User: What is the target?

Model: It is a CARD domain-containing protein from Serrasalmidae, the piranha and pacu family, and the sequence may cover just one domain. The site combines a loop near the N-terminus with helical surfaces bearing aromatic, aliphatic and charged side chains.

User: The target sequence is: MVSYLISCCLQSKVFAPKNFVDSIRDQLIQRVSLVMPLADVLKSKEMLQKEAYAIIKAEKTPQDKMRALYDALDTEGRAAKAAFYEALKDQNPHLVKELVNGKIMRNWGQDSACYRKQMLK

The starting antibody Fv is: VH: QVQLQQSGAEVKKPGSSVKVSCKASGGTFSEYMMSWVRQAPGQGLEWMGGIQLFVDDANYAQKFQGRVTITADESTSTAYMELSSLRSEDTAVYYCAQGELSKPYIEYWGKGTLVTVSS VL: SYVLTQPPSASGTPGQRVAISCSGSNSNIRRNAVHWYQQLPGAAPKLLIYSFNKRPSGVPDRFSGSNSGTSASLAISRLQSEDEADYYCAAADPRTFRSVFGGGTKVTVL

How should I read the results?

Model: Every structure and binding effect here is computed, not measured. Numbering runs sequentially along each chain, without an antibody scheme. Binder residues are marked VH or VL, and unmarked residues are the target's. Each step is compared with the current lead, initially the starting Fv.

User: What happens to binding with VH p.Phe54Arg and VH p.Lys103Glu?

Model: Predicted binding deteriorates sharply. VH Phe54, in CDR-H2, nestles among target Phe15, Phe20, Tyr85 and Val100, while VH Lys103, in CDR-H3, hydrogen-bonds to Ser12. The variant cannot be placed reliably. A charge probably suits that hydrophobic pocket poorly, though either substitution could be responsible.

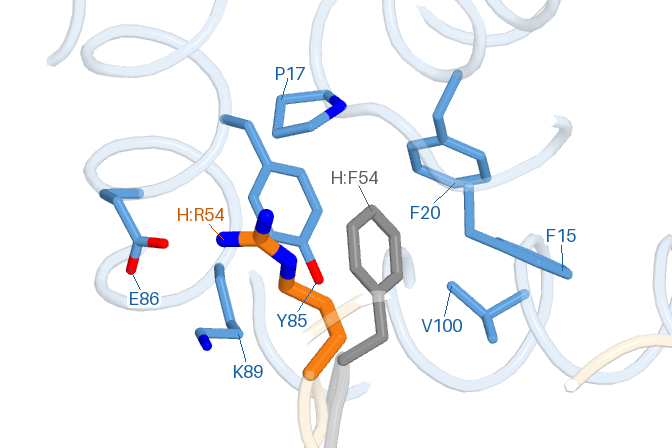
VH p.Phe54Arg, laid onto the earlier pose near target Phe15, Phe20 and Tyr85, with the old side chain gray, the new orange and the target blue. Dashes in these pictures mark polar contacts in a single prediction; some don't hold up in repeat predictions, and the text doesn't count them.

User: Do VH p.Ser102Arg and VL p.Arg30Leu leave binding unchanged?

Model: No, predicted binding goes far down. VH Ser102 lies against target Val14, Phe15 and Asn107 and hydrogen-bonds to the Gln11 backbone. The backbone of VL Arg30, in CDR-L1, bonds to Arg116. No trustworthy pose emerges, so crowding by the new arginine is only a guess.

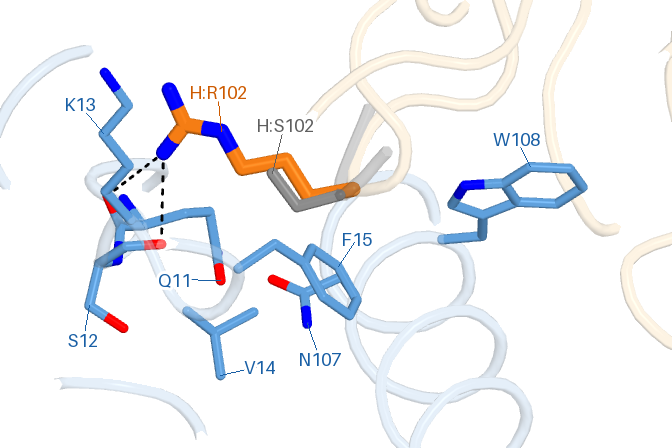
VH p.Ser102Arg beside target Gln11, Val14, Phe15 and Asn107.

User: Briefly, what is the expected effect of VH p.Pro104Gly with VL p.Ser51Gly?

Model: They are expected to diminish binding greatly. VH Pro104 rests on target Trp108, and VL Ser51, in CDR-L2, hydrogen-bonds to Asp111. The variant's placement is uncertain, but glycine offers neither ring nor hydroxyl and may loosen both loops.

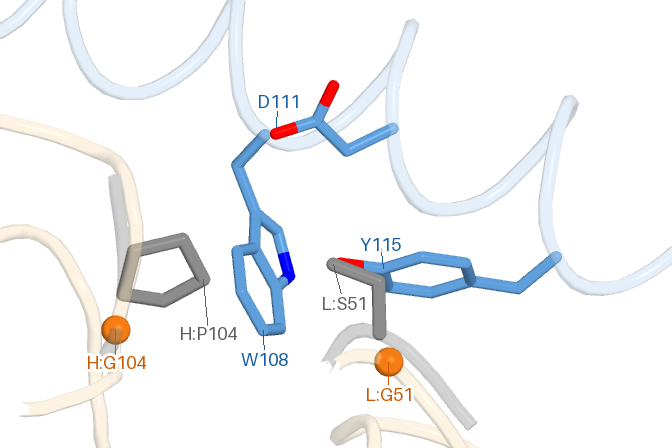
VH p.Pro104Gly and VL p.Ser51Gly with target Trp108, Asp111 and Tyr115.

User: Is the variant with VH p.Lys103His and VL p.Arg30Gly a stronger binder?

Model: No, it is predicted to be weaker. VH His103 leans on target Gln11 instead of bonding to Ser12, and VL Gly30 loses the bond to Arg116. Neighboring VH Glu100 and Ser102 also shed contacts with the target loop. The two effects cannot be separated.

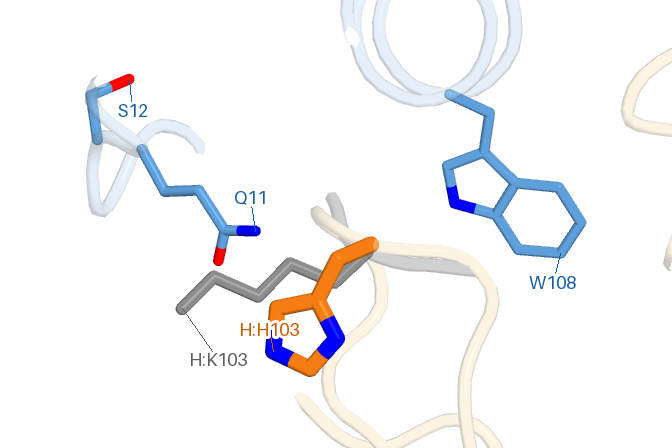
VH p.Lys103His near target Gln11, Ser12 and Trp108.

User: Do VH p.Glu31Met and VL p.Lys54Ser improve recognition?

Model: No, modelled recognition worsens. In CDR-H1, VH Met31 keeps the glutamate's contacts with target Phe15 and Ala16 and adds Lys13, whose charge it cannot complement. VL Lys54 only grazes the target, and serine has no steady contact. CDR-H3 again loses some loop contacts, but the cause of the decline is unclear.

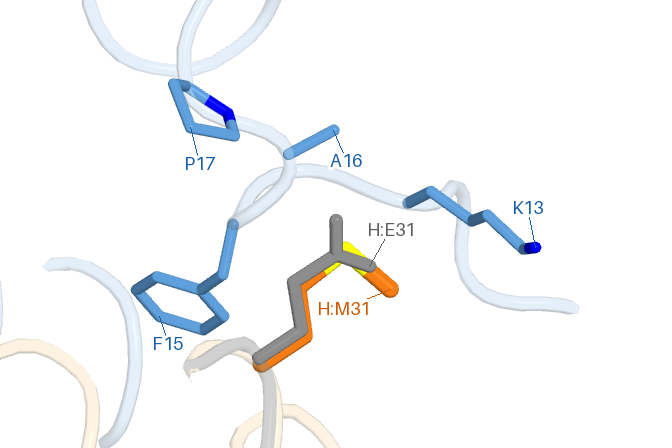
VH p.Glu31Met against target Lys13, Phe15 and Ala16.

User: Do VH p.Leu101Asn and VL p.Ser51Ala represent an improvement?

Model: No, a large predicted regression. VH Leu101 spans target Phe15 and Ile104, and its backbone bonds to Trp108. Asparagine retains only Phe15. VL Ala51 touches Tyr115 but cannot hydrogen-bond to Asp111. A polar group on a greasy patch and a missing hydroxyl are both plausible costs.

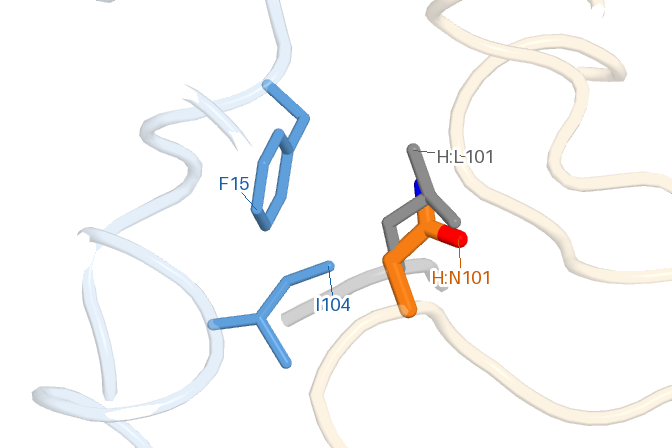
VH p.Leu101Asn beside target Phe15 and Ile104.

User: What happens with VH p.Glu100Ser and VL p.Lys54Asn?

Model: Predicted binding deteriorates. VH position 100 trades contact with target Ser12 for a backbone bond to Trp108, and VL Asn54 settles against Tyr115. Elsewhere, contacts form with Asn101 and Ile104 while others with Gln11, Ala16 and Lys89 disappear. This reshuffling offers no clear explanation.

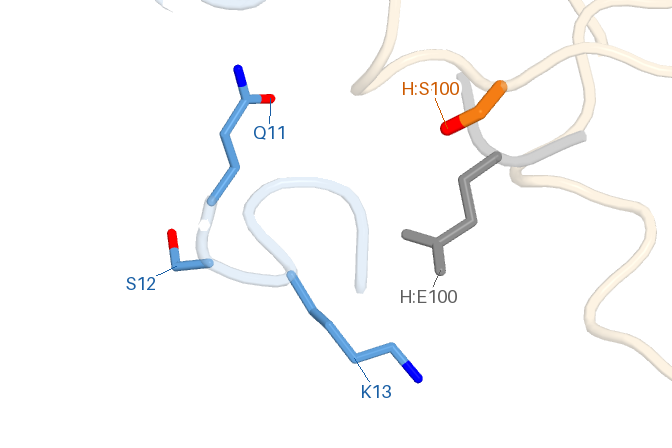
VH p.Glu100Ser near target Gln11, Ser12 and Lys13.

User: Do VH p.Phe54Lys and VH p.Asp57Ile leave binding unchanged?

Model: No, computed binding goes down. VH Lys54 still reaches target Phe15 and Tyr85, even bonding to the Phe15 backbone, but gives up Phe20 and Val100. VH Ile57 touches Lys97 without the aspartate's salt bridge. Both positively charged replacements of VH Phe54 accompany losses, suggesting that the pocket prefers the ring.

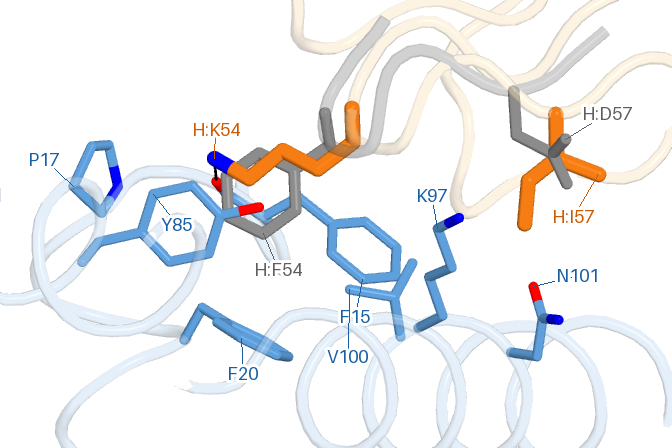
VH p.Phe54Lys and VH p.Asp57Ile with target Phe15, Phe20, Tyr85 and Lys97.

User: What should I expect from VH p.Ser102Tyr and VL p.Pro94Phe?

Model: They are expected to diminish binding markedly. VH Tyr102 picks up target Ser12 and Lys13 but loses Gln11 and Val14. In CDR-L3, VL Phe94 adds Gly109 to the proline's contacts with Met105 and Trp108. VH Glu31 comes away from Phe15 and Ala16, so the bulky rings may displace the binder.

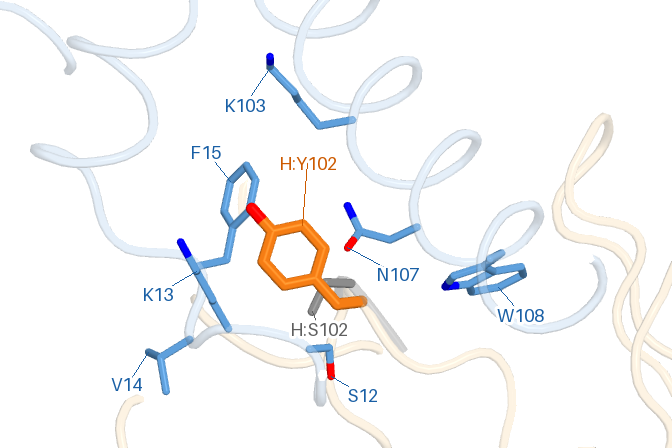
VH p.Ser102Tyr among target Ser12, Lys13, Phe15 and Asn107.

User: Do VH p.Ser102Asn and VL p.Arg30Gly make a stronger binder?

Model: No, it is predicted to bind about as well, and the current lead stays. VH Asn102 preserves the bond to the target's Gln11 backbone and the packing on Val14 and Phe15, so this small polar replacement seems tolerated. VL Gly30 merely brushes Arg116, while VH Asp56 gains a salt bridge to Lys89.

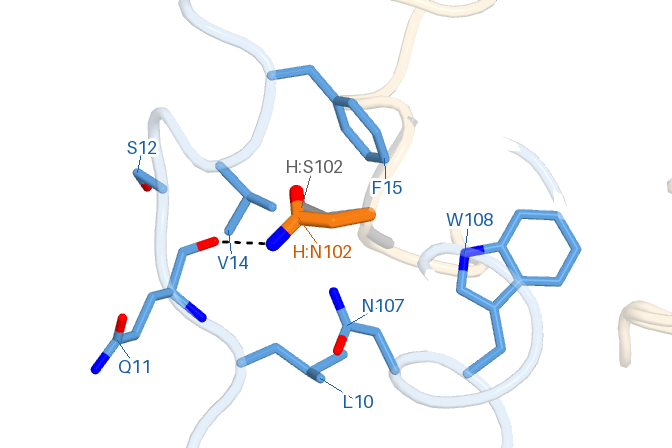
VH p.Ser102Asn beside target Gln11, Val14 and Phe15.

User: Do VL p.Arg30Gly and VL p.Ala33Ser improve recognition?

Model: Yes, predicted recognition improves, and both enter the current lead. VL Ala33 bonds to target Ser112 through its backbone, whereas serine bonds to Asp111 and the Ser112 backbone. VL Gly30 keeps the backbone bond to Arg116. The new hydroxyl is a plausible contributor, since the glycine also appears in variants that gain nothing. CDR-H3 gains contacts with Trp108 and Asp111 and loses those with Gln11 and Ser12, which therefore look dispensable.

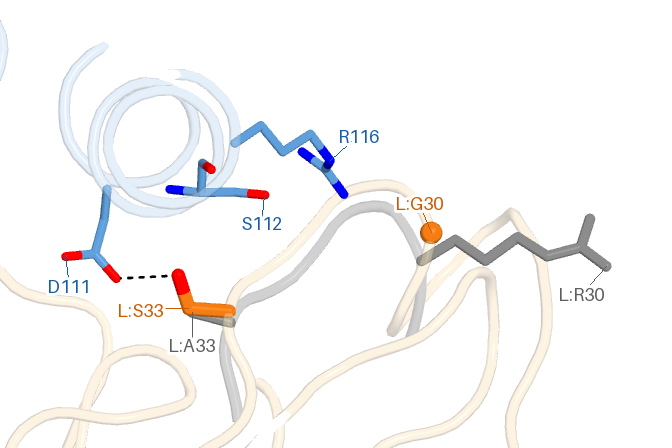
VL p.Ala33Ser and VL p.Arg30Gly with target Asp111, Ser112 and Arg116.

User: Are VH p.Gln52Leu and VL p.Asn32Asp an improvement?

Model: No, predicted binding is neither better nor worse, so neither is kept. VH Leu52 turns a glancing contact with target Ile104 into packing, but VH Asp57 loses its packing on Lys97. VL Asp32 stays at the fringe, skimming Arg116 as well as Ser112.

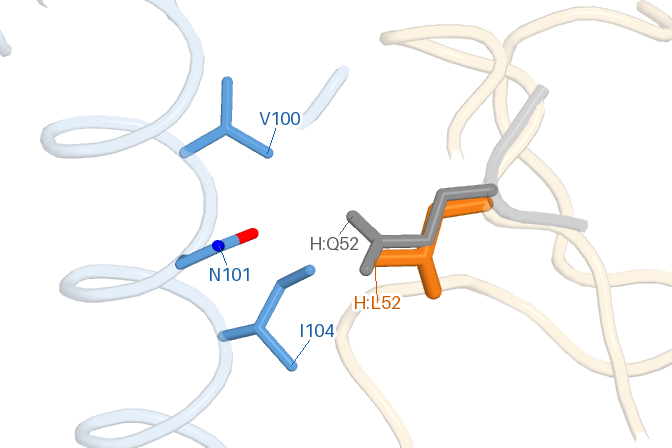
VH p.Gln52Leu near target Val100, Asn101 and Ile104.

User: What happens with VL p.Ile29Phe and VL p.Ser33Tyr?

Model: Predicted binding deteriorates severely. VL Phe29 loses the isoleucine's faint contact with target Arg116. VL Tyr33 packs against Asp111 and Tyr115 and bonds to their backbones, replacing the serine's bonds. VL Gly30 lets go of Arg116 and VH Pro104 of Asp111, suggesting that CDR-L1 struggles to accommodate the added bulk.

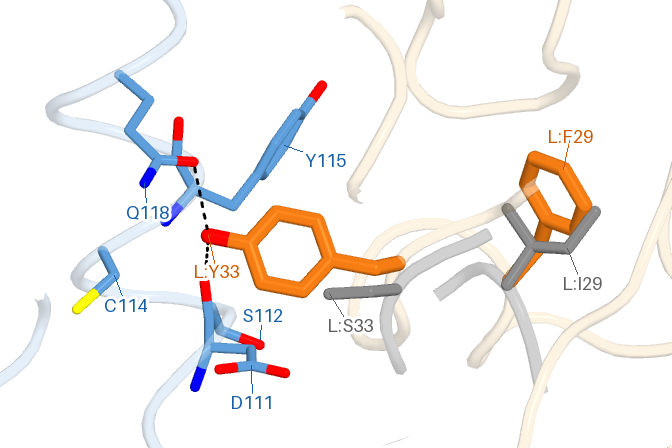
VL p.Ser33Tyr and VL p.Ile29Phe with target Asp111, Ser112 and Tyr115.

User: Do VH p.Asp57Leu and VL p.Asn32Asp leave binding unchanged?

Model: No, predicted binding goes up, and both join the current lead. VH Leu57 gives up the salt bridge to target Lys97 and only grazes Asn101, while VH Gln52 now packs against Ile104. VL Asp32 again skims Ser112 and Arg116, where its charge might help. The contacts do not really explain the gain, but the salt bridge appears optional.

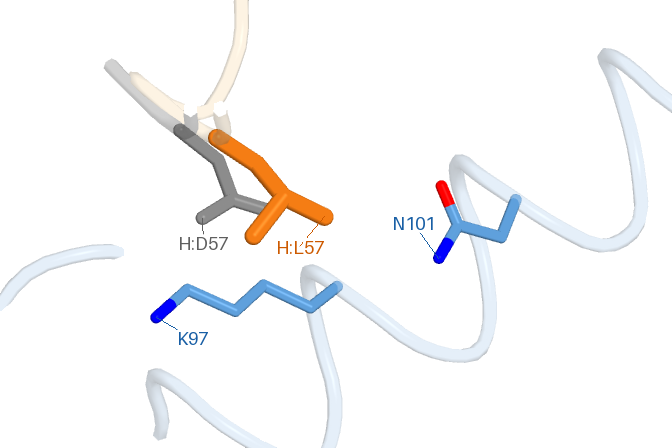
VH p.Asp57Leu near target Lys97 and Asn101.

User: What is the expected effect of VH p.Pro104Phe and VH p.Tyr105Phe?

Model: They are expected to diminish binding substantially. VH Phe104 still meets target Trp108 but loses Asp111, and VH Phe105 loses the tyrosine's marginal contact with Leu10. VH Met33 parts from Trp108, and VH Gln52 from Asn101 and Ile104. Both replacements of VH Pro104 accompany large losses, so its rigidity may shape CDR-H3.

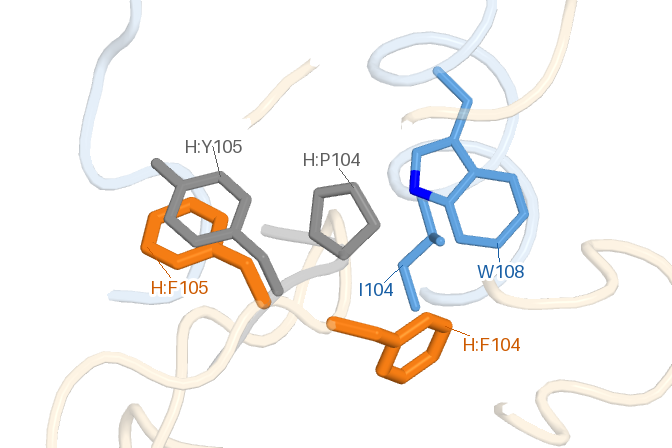
VH p.Pro104Phe and VH p.Tyr105Phe with target Ile104 and Trp108, the old binder laid onto the new pose.

User: Is the variant with VH p.Leu101Thr and VL p.Arg31Val a stronger binder?

Model: No, it is modelled as weaker. VH Thr101 keeps the leucine's partners, target Phe15, Ile104 and Trp108, and VL Val31 keeps the backbone bond to Ser112. Those contacts leave the loss unexplained, though threonine, like asparagine, offers less hydrophobic surface than leucine.

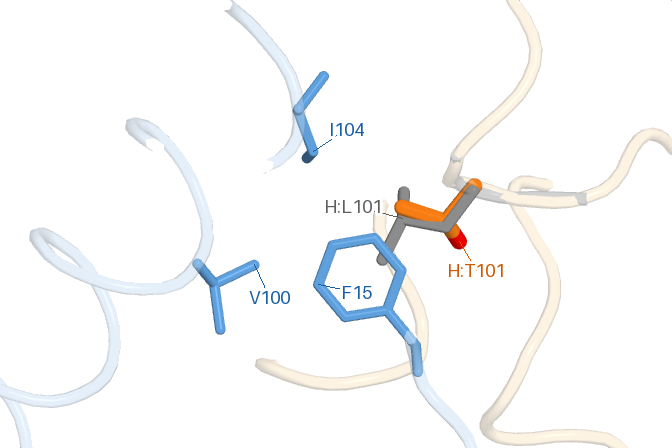
VH p.Leu101Thr beside target Phe15, Val100 and Ile104.

User: Do VH p.Gln52Asn, VH p.Leu57Asp and VH p.Ser102Glu improve recognition?

Model: Yes, predicted recognition improves, and all three pass into the current lead. VH Glu102 keeps the serine's packing, adds target Lys13 and hydrogen-bonds to the backbones of Val14 and Phe15, where a carboxylate suits the amide groups. VH Asp57 restores the Lys97 salt bridge. The shorter VH Asn52 gives up the bond to Asn101 and the packing on Ile104. No substitution can be credited alone.

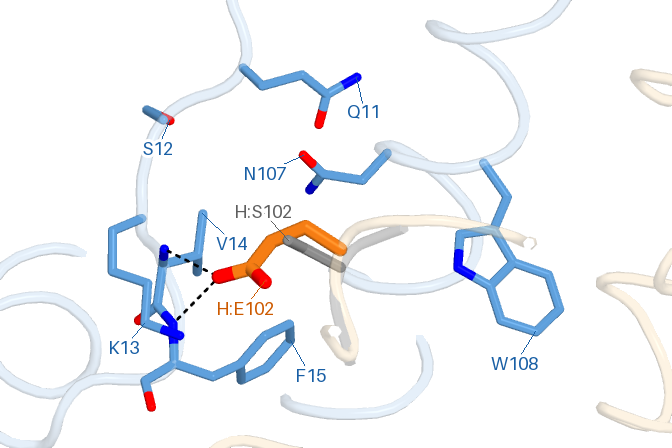
VH p.Ser102Glu against target Lys13, Val14, Phe15 and Asn107.

User: Which design is best overall?

Model: This last one, predicted with a confident interface to bind far better than the start. It differs by VH p.Gln52Asn, VH p.Ser102Glu, VL p.Arg30Gly, VL p.Asn32Asp and VL p.Ala33Ser.

Its sequence is: VH: QVQLQQSGAEVKKPGSSVKVSCKASGGTFSEYMMSWVRQAPGQGLEWMGGINLFVDDANYAQKFQGRVTITADESTSTAYMELSSLRSEDTAVYYCAQGELEKPYIEYWGKGTLVTVSS VL: SYVLTQPPSASGTPGQRVAISCSGSNSNIGRDSVHWYQQLPGAAPKLLIYSFNKRPSGVPDRFSGSNSGTSASLAISRLQSEDEADYYCAAADPRTFRSVFGGGTKVTVL

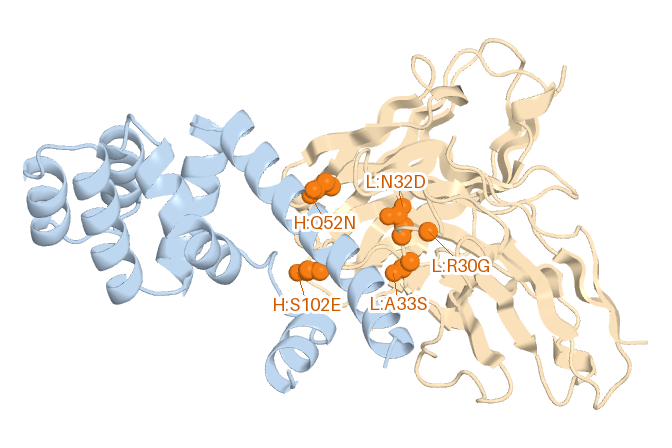
The whole final complex, with the target pale blue, the binder pale orange and side chains that differ from the start as orange spheres.

User: What does this target want from a binder?

Model: The predictions favor a hydrophobic core: an aromatic ring at VH 54 among target Phe15, Phe20, Tyr85 and Val100, leucine at VH 101 across Phe15 and Ile104, and prolines at VH 104 and VL 94 against Trp108. VL Phe97 also covers Trp108, and VL Phe52 meets Tyr115.

Around that core, they favor small hydroxyls at VL 33 and 51 facing Asp111, and glutamates at VH 31 and 102 by the Lys13 to Ala16 loop. VH Asp57 pairs with Lys97, although leucine is also tolerated there.

They disfavor positive charge at VH 54, polar residues at VH 101, replacing VH Pro104, removing the VL Ser51 hydroxyl, and arginine or tyrosine at VH 102. Large rings at VL 29, 33 and 94 also fare badly. Because substitutions always come in groups, each preference is an inference.